Q: What is the target?

A: Subunit rpc9 of DNA-directed RNA polymerase III, from Dictyosteliaceae. The site is a largely hydrophobic helical surface with adjoining loops.

Q: Here is the target sequence, possibly a single domain: MKIIKKDKEEIITNFEVLQLLKHKRRIEEQVLLNEFVNNVIRYLETTPASKQTIESVKECKKSVTKLADTSGCKILTGEMLQILNIAPSSEVEVHLVIEDCEDRIDAKEVLKEIKNSLGEEAVIRDEDNL

And the starting 69-residue minibinder: GGSLSSPEFEEAIVSLVRKALAAKNEEDPEEVADQALDEFEDLLEDYEDPEERQKLIEGFEQFVASFLN

Modelled complex:
């Protein structure tokens, strides 16, 4: 995946950062850069981004968008970004990432689509780690 | 992580990484990059180990430079 140039303002997900950094070519002499990149990768491996794939992210976007269409609403790009970065594990968290959620879309159904696409293991693991 | 001690601190760092990665898409990439560097130094203001603080700052500076070029 290459960096999206001028046409994609501030829509880089944590999954995309992780993939970008893991595939970045390393120059051995850049010790401090390599250490910084390793630290960021190490942290991201503890987040929902580490349990995502190109396919699961694509399916999440597709299924949440379809649910929104059926509900007569549109999910904003920033709301989708937060869904992917946070991977909400409760209805309360869904309400935090979707503005005016109770007037737009059923939070319970959104949570269901998130679990079905991003995986119950990733969502359940977040709860287990709390 | 020993040097990154809280999830909130680590997410703040990742947010600045995302800002730096997006900088070349901005109208003034150098200005956005400079803002990210300033915010990074501010984030580390209270970092207790000054030698590790400096290494983190230099690492992030090199990171920004590597993606603007």
């Amino acid at each position: 995946m290459k960096i999206i140039k001028k046409d994609k303002e501030e829509i880089i997900t944590n999954f995309e950062v992780l993939q970008l950094l893991k595939h970045k070519r390393r120059i051995e002499e850049q010790v401090l850069l390599n250490e910084f990149v390793n630290n960021v990768i190490r942290y991201l491996e503890t987040t929902p981004a580490s349990k995502q794939t190109i396919e699961s992210v694509k399916e999440c976007k597709k299924s949440v968008t379809k649910l929104a269409d059926t509900s007569g609403c549109k999910i904003l790009t920033g709301e989708m970004l937060q869904i992917l970065n946070i991977a909400p594990s409760s209805e309360v968290e869904v309400h935090l990432v979707i503005e005016d959620c109770e007037d737009r879309i059923d939070a319970k159904e959104v949570l269901k689509e998130i679990k079905n696409s991003l995986g119950e293991e990733a969502v359940i693991r977040d709860e287990d780690n709390l | 992580g020993g040097s990154l001690s809280s999830p909130e601190f680590e997410e703040a760092i990742v947010s600045l990484v995302r800002k730096a990665l997006a900088a070349k898409n901005e109208e003034d990439p150098e200005e956005v990059a400079d803002q990210a560097l300033d915010e990074f130094e501010d984030l580390l203001e209270d970092y207790e180990d000054p030698e590790e603080r400096q290494k983190l700052i230099e690492g992030f500076e090199q990171f920004v430079a590597s993606f603007l070029n």

How do they meet?

A: Binder helix 1 lies against target Val17, Phe36, Tyr43 and Leu44, and helix 3 against target Leu32, Leu33 and Phe36. All structures and binding changes here are computed, not measured. Each step makes replacements in the best binder so far, called the reference.

Q: Suppose someone swaps in R18D/E58Q/F63I. Is that an upgrade for binding?

A: No, a large predicted downgrade, with no reliable placement. The reference's Arg18 hydrogen-bonds to target Asn14, Glu58 touches target Leu32, and Phe63 nestles among target Leu21, Leu33, Phe36 and Val37. Reversing a charge and shrinking that ring could both hurt.

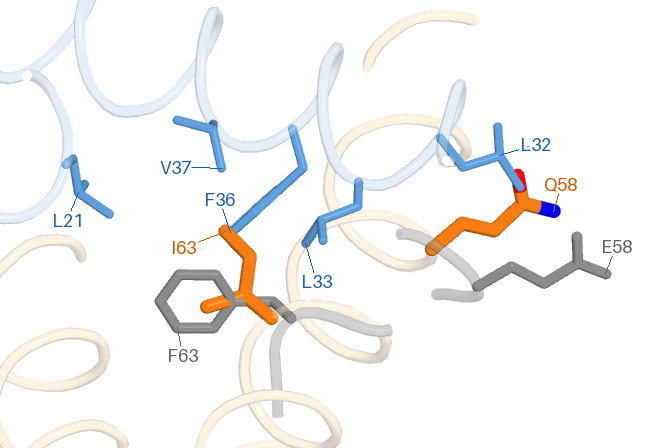
F63I/E58Q near target Leu32, Leu33 and Phe36, with old side chains gray, new ones orange and target residues blue. Only one of the repeated predictions is pictured each time, with dashes for its possible hydrogen bonds; the text follows the consensus of the predictions, so the two can differ.

Q: Would E11A/V14A/S66D lose grip on the target?

A: Yes, its predicted grip loosens greatly. Ala11 cannot keep glutamate's hydrogen bond to target Tyr43, Ala14 falls short of target Leu44, and Arg18 loses its bond to target Asn14. These losses apparently outweigh Asp66's new salt bridge with target Lys24.

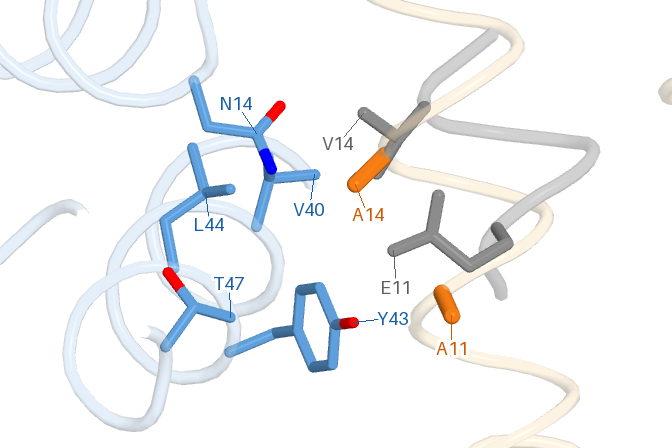
V14A/E11A near target Tyr43 and Leu44.

Q: Is L21I/S66D an improvement or a regression?

A: A predicted improvement, and it becomes the reference. Binder Leu21 touches only target Val17, whereas isoleucine also reaches target Ile12 and Leu20. On helix 3, Asp66 turns a glancing contact with target Lys24 into a salt bridge. Either or both may help.

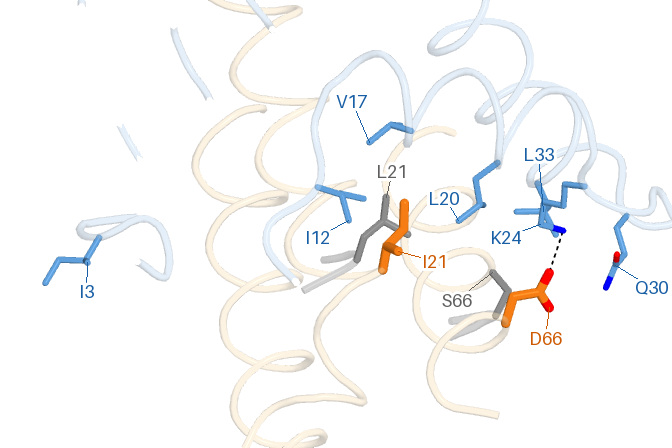
L21I/S66D near target Ile12, Val17, Leu20 and Lys24.

Q: Assess whether E10A/E11A is likely to gain or lose affinity.

A: Likely to lose a great deal. Ala10 still meets target Tyr43, but Ala11 only grazes it, without the hydrogen bond, and the binder shifts. The glutamates may help position helix 1.

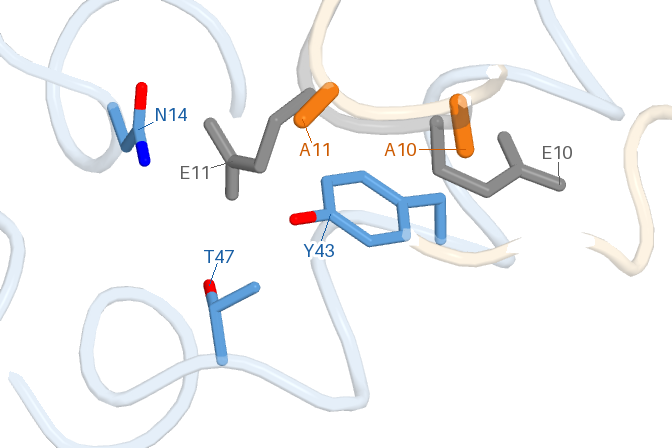
E11A/E10A beside target Tyr43.

Q: Tell me whether I21W/E39N loses or gains affinity.

A: It is predicted to lose heavily, and its placement is uncertain. Glu39, on helix 2, has no steady target contact, so the likelier cause is tryptophan crowding the space where Ile21 meets target Ile12, Val17 and Leu20.

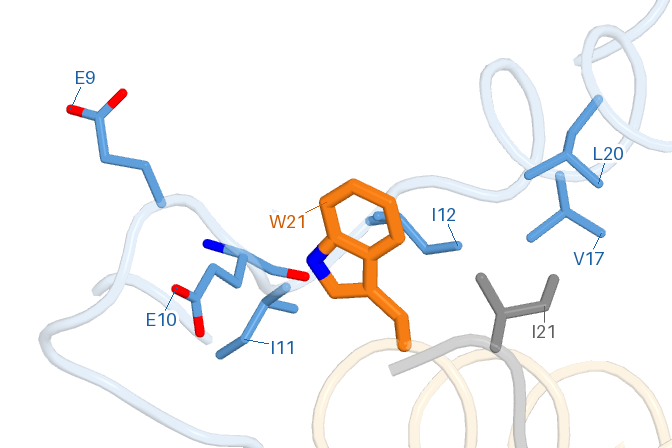
I21W laid onto the reference pose, near target Ile12, Val17 and Leu20.

Q: Would swapping in I13L/V14T/V17I be an upgrade?

A: No, a predicted downgrade. All three new side chains reach target Val40, but Ile17 trades target Phe36 for Leu21 and the binder shifts. Helix 3's Lys55 and Glu58 leave target Leu32, and Phe60 leaves target Phe36. Other contacts form, apparently without compensating.

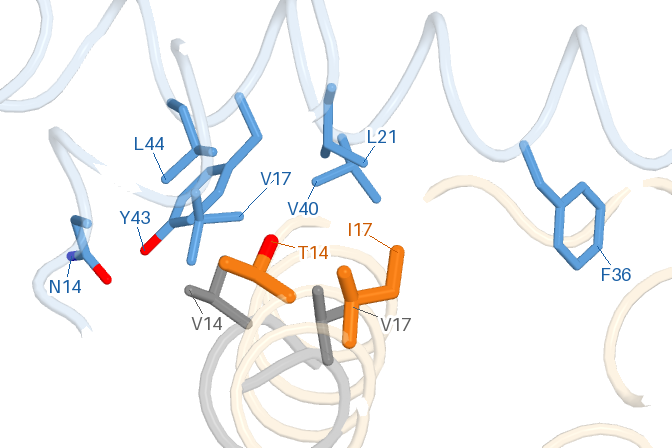
V14T/V17I near target Phe36, Val40 and Tyr43.

Q: Would N25R/F63L lose grip?

A: Yes, its grip is expected to loosen. Arg25 adds contact with target Glu10 and Ile12, but Leu63 keeps only target Leu33 and Phe36, giving up Leu21 and Val37. Leucine probably fills this hollow less fully than phenylalanine.

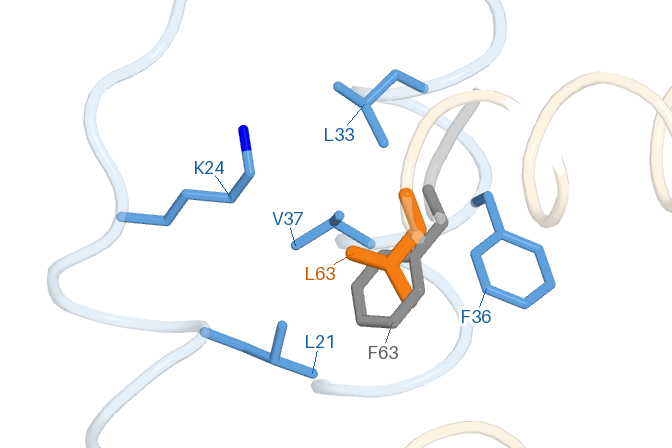
F63L among target Leu21, Leu33, Phe36 and Val37.

Q: For binding, is R18M/Q62L an improvement or a regression?

A: A predicted regression, with a shifted pose. Met18 stays against target Ile12 and Val17 but lacks arginine's hydrogen bond to target Asn14. Leu62 still touches target Leu33 without glutamine's bond to its backbone. The two effects cannot be separated here.

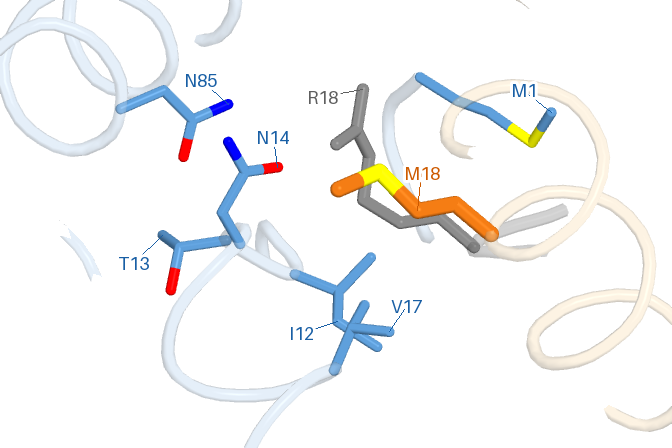
R18M near target Ile12, Asn14 and Val17.

Q: Is E11Q/L56P/Q62V likely to gain or lose affinity?

A: Likely to lose it. Gln11 only brushes target Tyr43, dropping the hydrogen bond, and Val62 cannot bond to target Leu33's backbone. Position 56 remains marginal to the interface, though proline may strain helix 3.

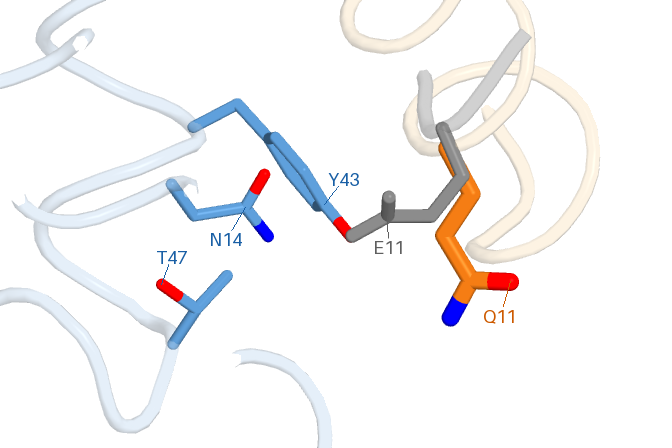
E11Q near target Asn14 and Tyr43.

Q: Does R18H/E39A/Q62M lose or gain affinity?

A: Neither, by prediction, so the reference stands. His18 keeps the hydrogen bond to target Asn14 and adds one to target Ile12's backbone. Met62 gives up its backbone bond but reaches target Gln30, while Ala39 stays clear. Glu11's bond to target Tyr43 also disappears, so gains and losses may cancel.

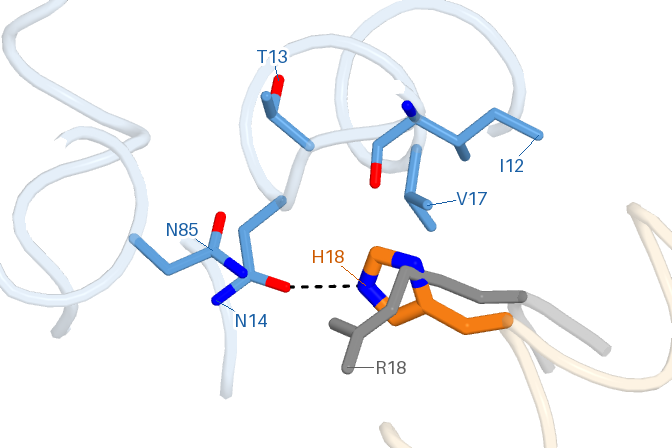
R18H near target Ile12, Thr13 and Asn14.

Q: Suppose V14F/F67M goes in. Is that an upgrade?

A: No, a predicted downgrade. Phe14 extends to target Thr47, but Glu11 loses target Tyr43 and Ile13 loses target Phe36, suggesting that the ring displaces its neighbors. Met67 also gives up phenylalanine's contact with target Leu20.

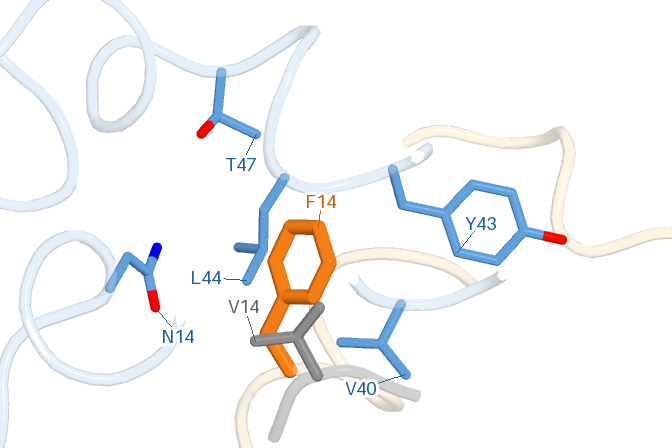
V14F near target Tyr43, Leu44 and Thr47.

Q: If L16F/Q62R/F63Y were made, would it lose grip?

A: Yes, severely in the prediction, which finds no dependable pose. Leu16 has no steady target contact, and Gln62 lies against target Leu33. Tyr63 would bring a hydroxyl into Phe63's hydrophobic hollow, a plausible but unisolated cause.

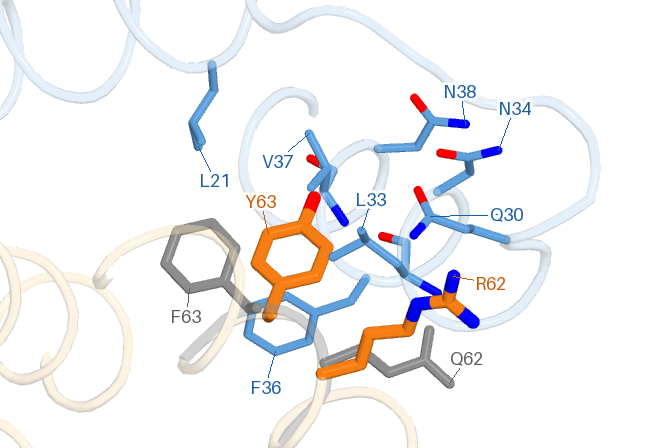
F63Y/Q62R laid onto the reference pose, near target Leu33, Phe36 and Val37.

Q: Is E11R/G59M/F63Y an improvement or a regression?

A: A large predicted regression, again without a trustworthy pose. Besides repeating the tyrosine, it reverses the charge beside target Tyr43 and adds bulk where Gly59 skims target Leu32, Leu33 and Phe36. Any of these could disrupt the fit.

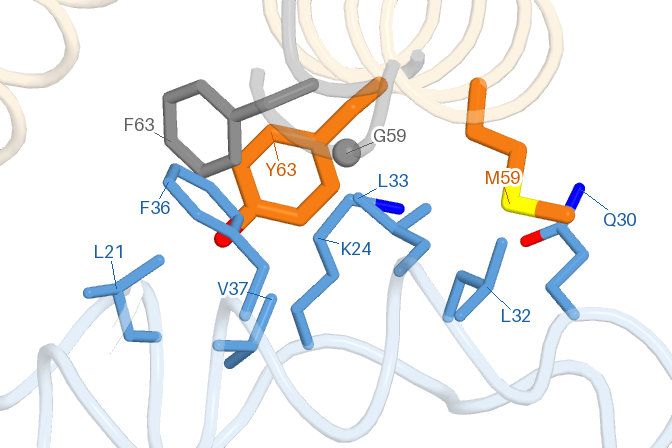
F63Y/G59M near target Leu32, Leu33 and Phe36.

Q: Assess whether A22L/N25S/Q62A gains or loses affinity.

A: Likely to gain, and it becomes the reference. Leu22 reaches target Ile12, which alanine does not, and Arg18 now bonds to that residue's backbone. Ser25 just grazes target Glu10. Ala62 still touches target Leu33, so glutamine's hydrogen bond appears dispensable. Better coverage of target Ile12 may explain the gain.

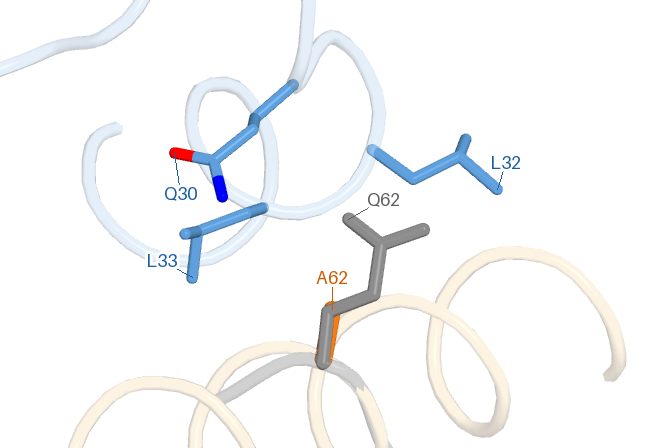
Q62A near target Gln30, Leu32 and Leu33.

Q: Tell me whether P7E/V14A loses or gains affinity.

A: It loses a great deal of predicted affinity. Position 7 hardly meets target Tyr43 either way. Ala14 again misses target Leu44, while Arg18's backbone bond and Ile21's contact with target Ile12 vanish. Valine's bulk may keep helix 1 seated.

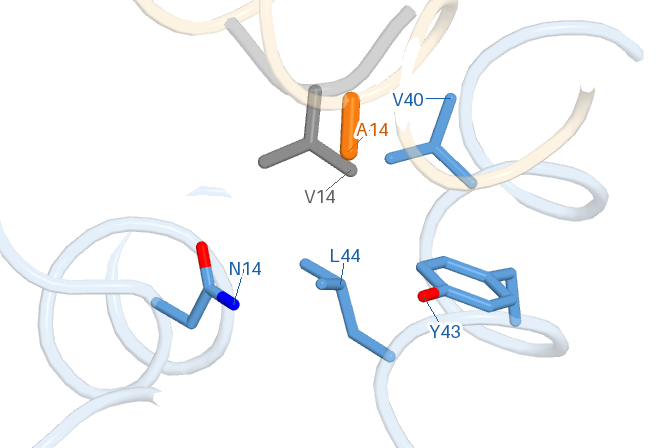
V14A near target Val40, Tyr43 and Leu44.

Q: Would E10V/R18W be an upgrade?

A: No, a large predicted downgrade. Val10 preserves contact with target Tyr43. Trp18 lies against target Ile12, Thr13 and Val17 but loses the hydrogen bonds to target Asn14 and Ile12's backbone, which nonpolar contact seemingly cannot replace.

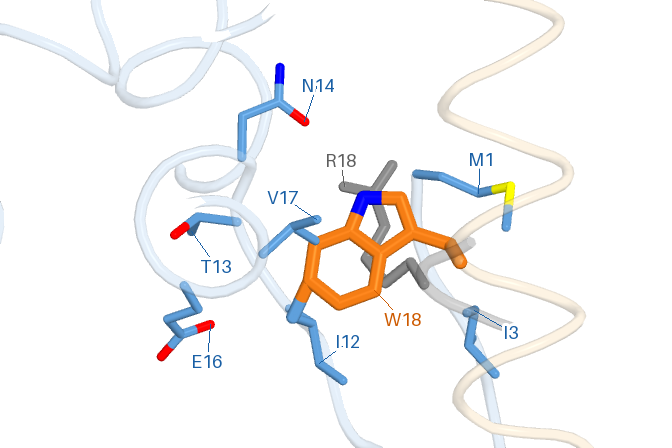
R18W near target Ile12, Thr13, Asn14 and Val17.

Q: Would E11A/E26S/F67I lose grip?

A: Yes, its modelled grip loosens. All three positions lose steady contact: Glu11's hydrogen bonds to target Asn14 and Tyr43, the salt bridge from loop residue Glu26 to target Lys6, and Phe67's contact with target Leu20.

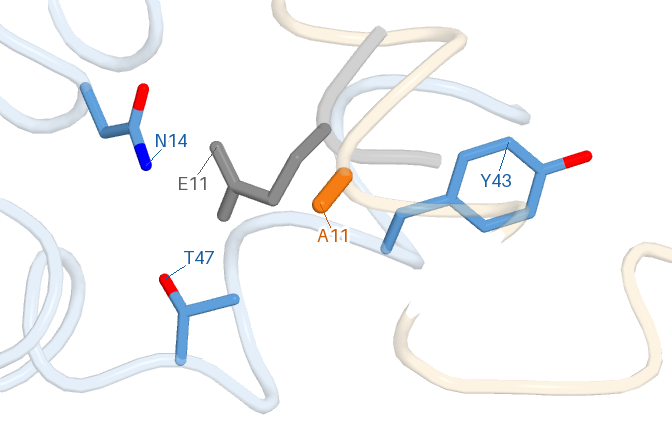
E11A near target Asn14 and Tyr43.

Q: Is F60I/A62V an improvement or a regression?

A: A large predicted regression. The new side chains still touch target Phe36 and Leu33, respectively, yet Phe40, Glu58 and Phe67 lose target Phe36, Leu32 and Leu20. Beta-branched residues may unsettle helix 3, though contacts alone do not establish why.

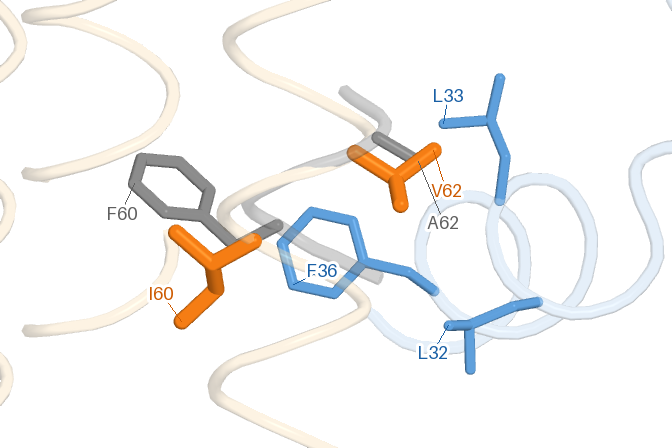
A62V/F60I near target Leu32, Leu33 and Phe36.

Q: Is E11A/K55R likely to gain or lose affinity?

A: Likely to lose it. Arg55 keeps lysine's contact with target Leu32 and adds a salt bridge to target Glu35. Ala11, however, forfeits the hydrogen bonds to target Asn14 and Tyr43, probably the greater effect.

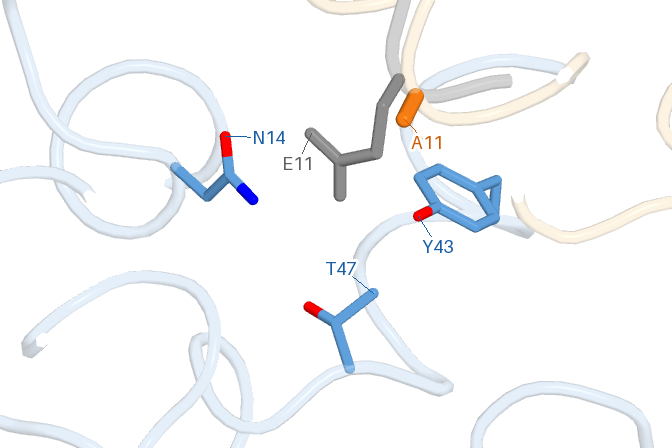
E11A beside target Asn14, Tyr43 and Thr47.

Q: Which design is best overall?

A: The one carrying L21I/A22L/N25S/Q62A/S66D, predicted to bind far better than the start, with a confidently modelled interface.

Its sequence is: GGSLSSPEFEEAIVSLVRKAILAKSEEDPEEVADQALDEFEDLLEDYEDPEERQKLIEGFEAFVADFLN

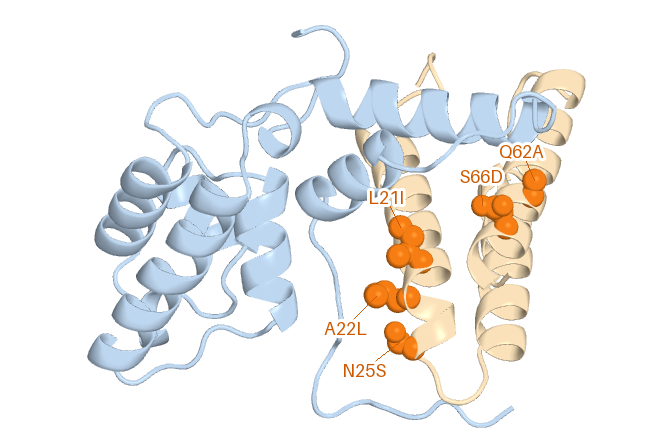
The final complex, with the target pale blue, the binder pale orange and changed side chains as orange spheres.

Q: What does this target want from a binder?

A: The predictions favor a hydrophobic center with polar anchors, though replacements come in groups, so individual roles are inferred. Helix 1 does best with medium-sized aliphatic side chains: Val14 against target Tyr43 and Leu44, and Ile21 and Leu22 around target Ile12. Binder Ile13, Val17, Phe40 and Phe60 surround target Phe36, Phe63 fills the neighboring hollow, and Phe67 covers target Leu20. Alanine suffices at 62.

Among polar groups, the predictions favor Glu11 bonding to target Tyr43 and Asn14, arginine or perhaps histidine at 18 bonding to target Asn14 and Ile12's backbone, and acidic Glu26 and Asp66 facing target Lys6 and Lys24.

They argue against replacing Glu11 or Phe63, shrinking or enlarging Val14, putting tryptophan at 18 or 21, and adding contacts that displace existing ones.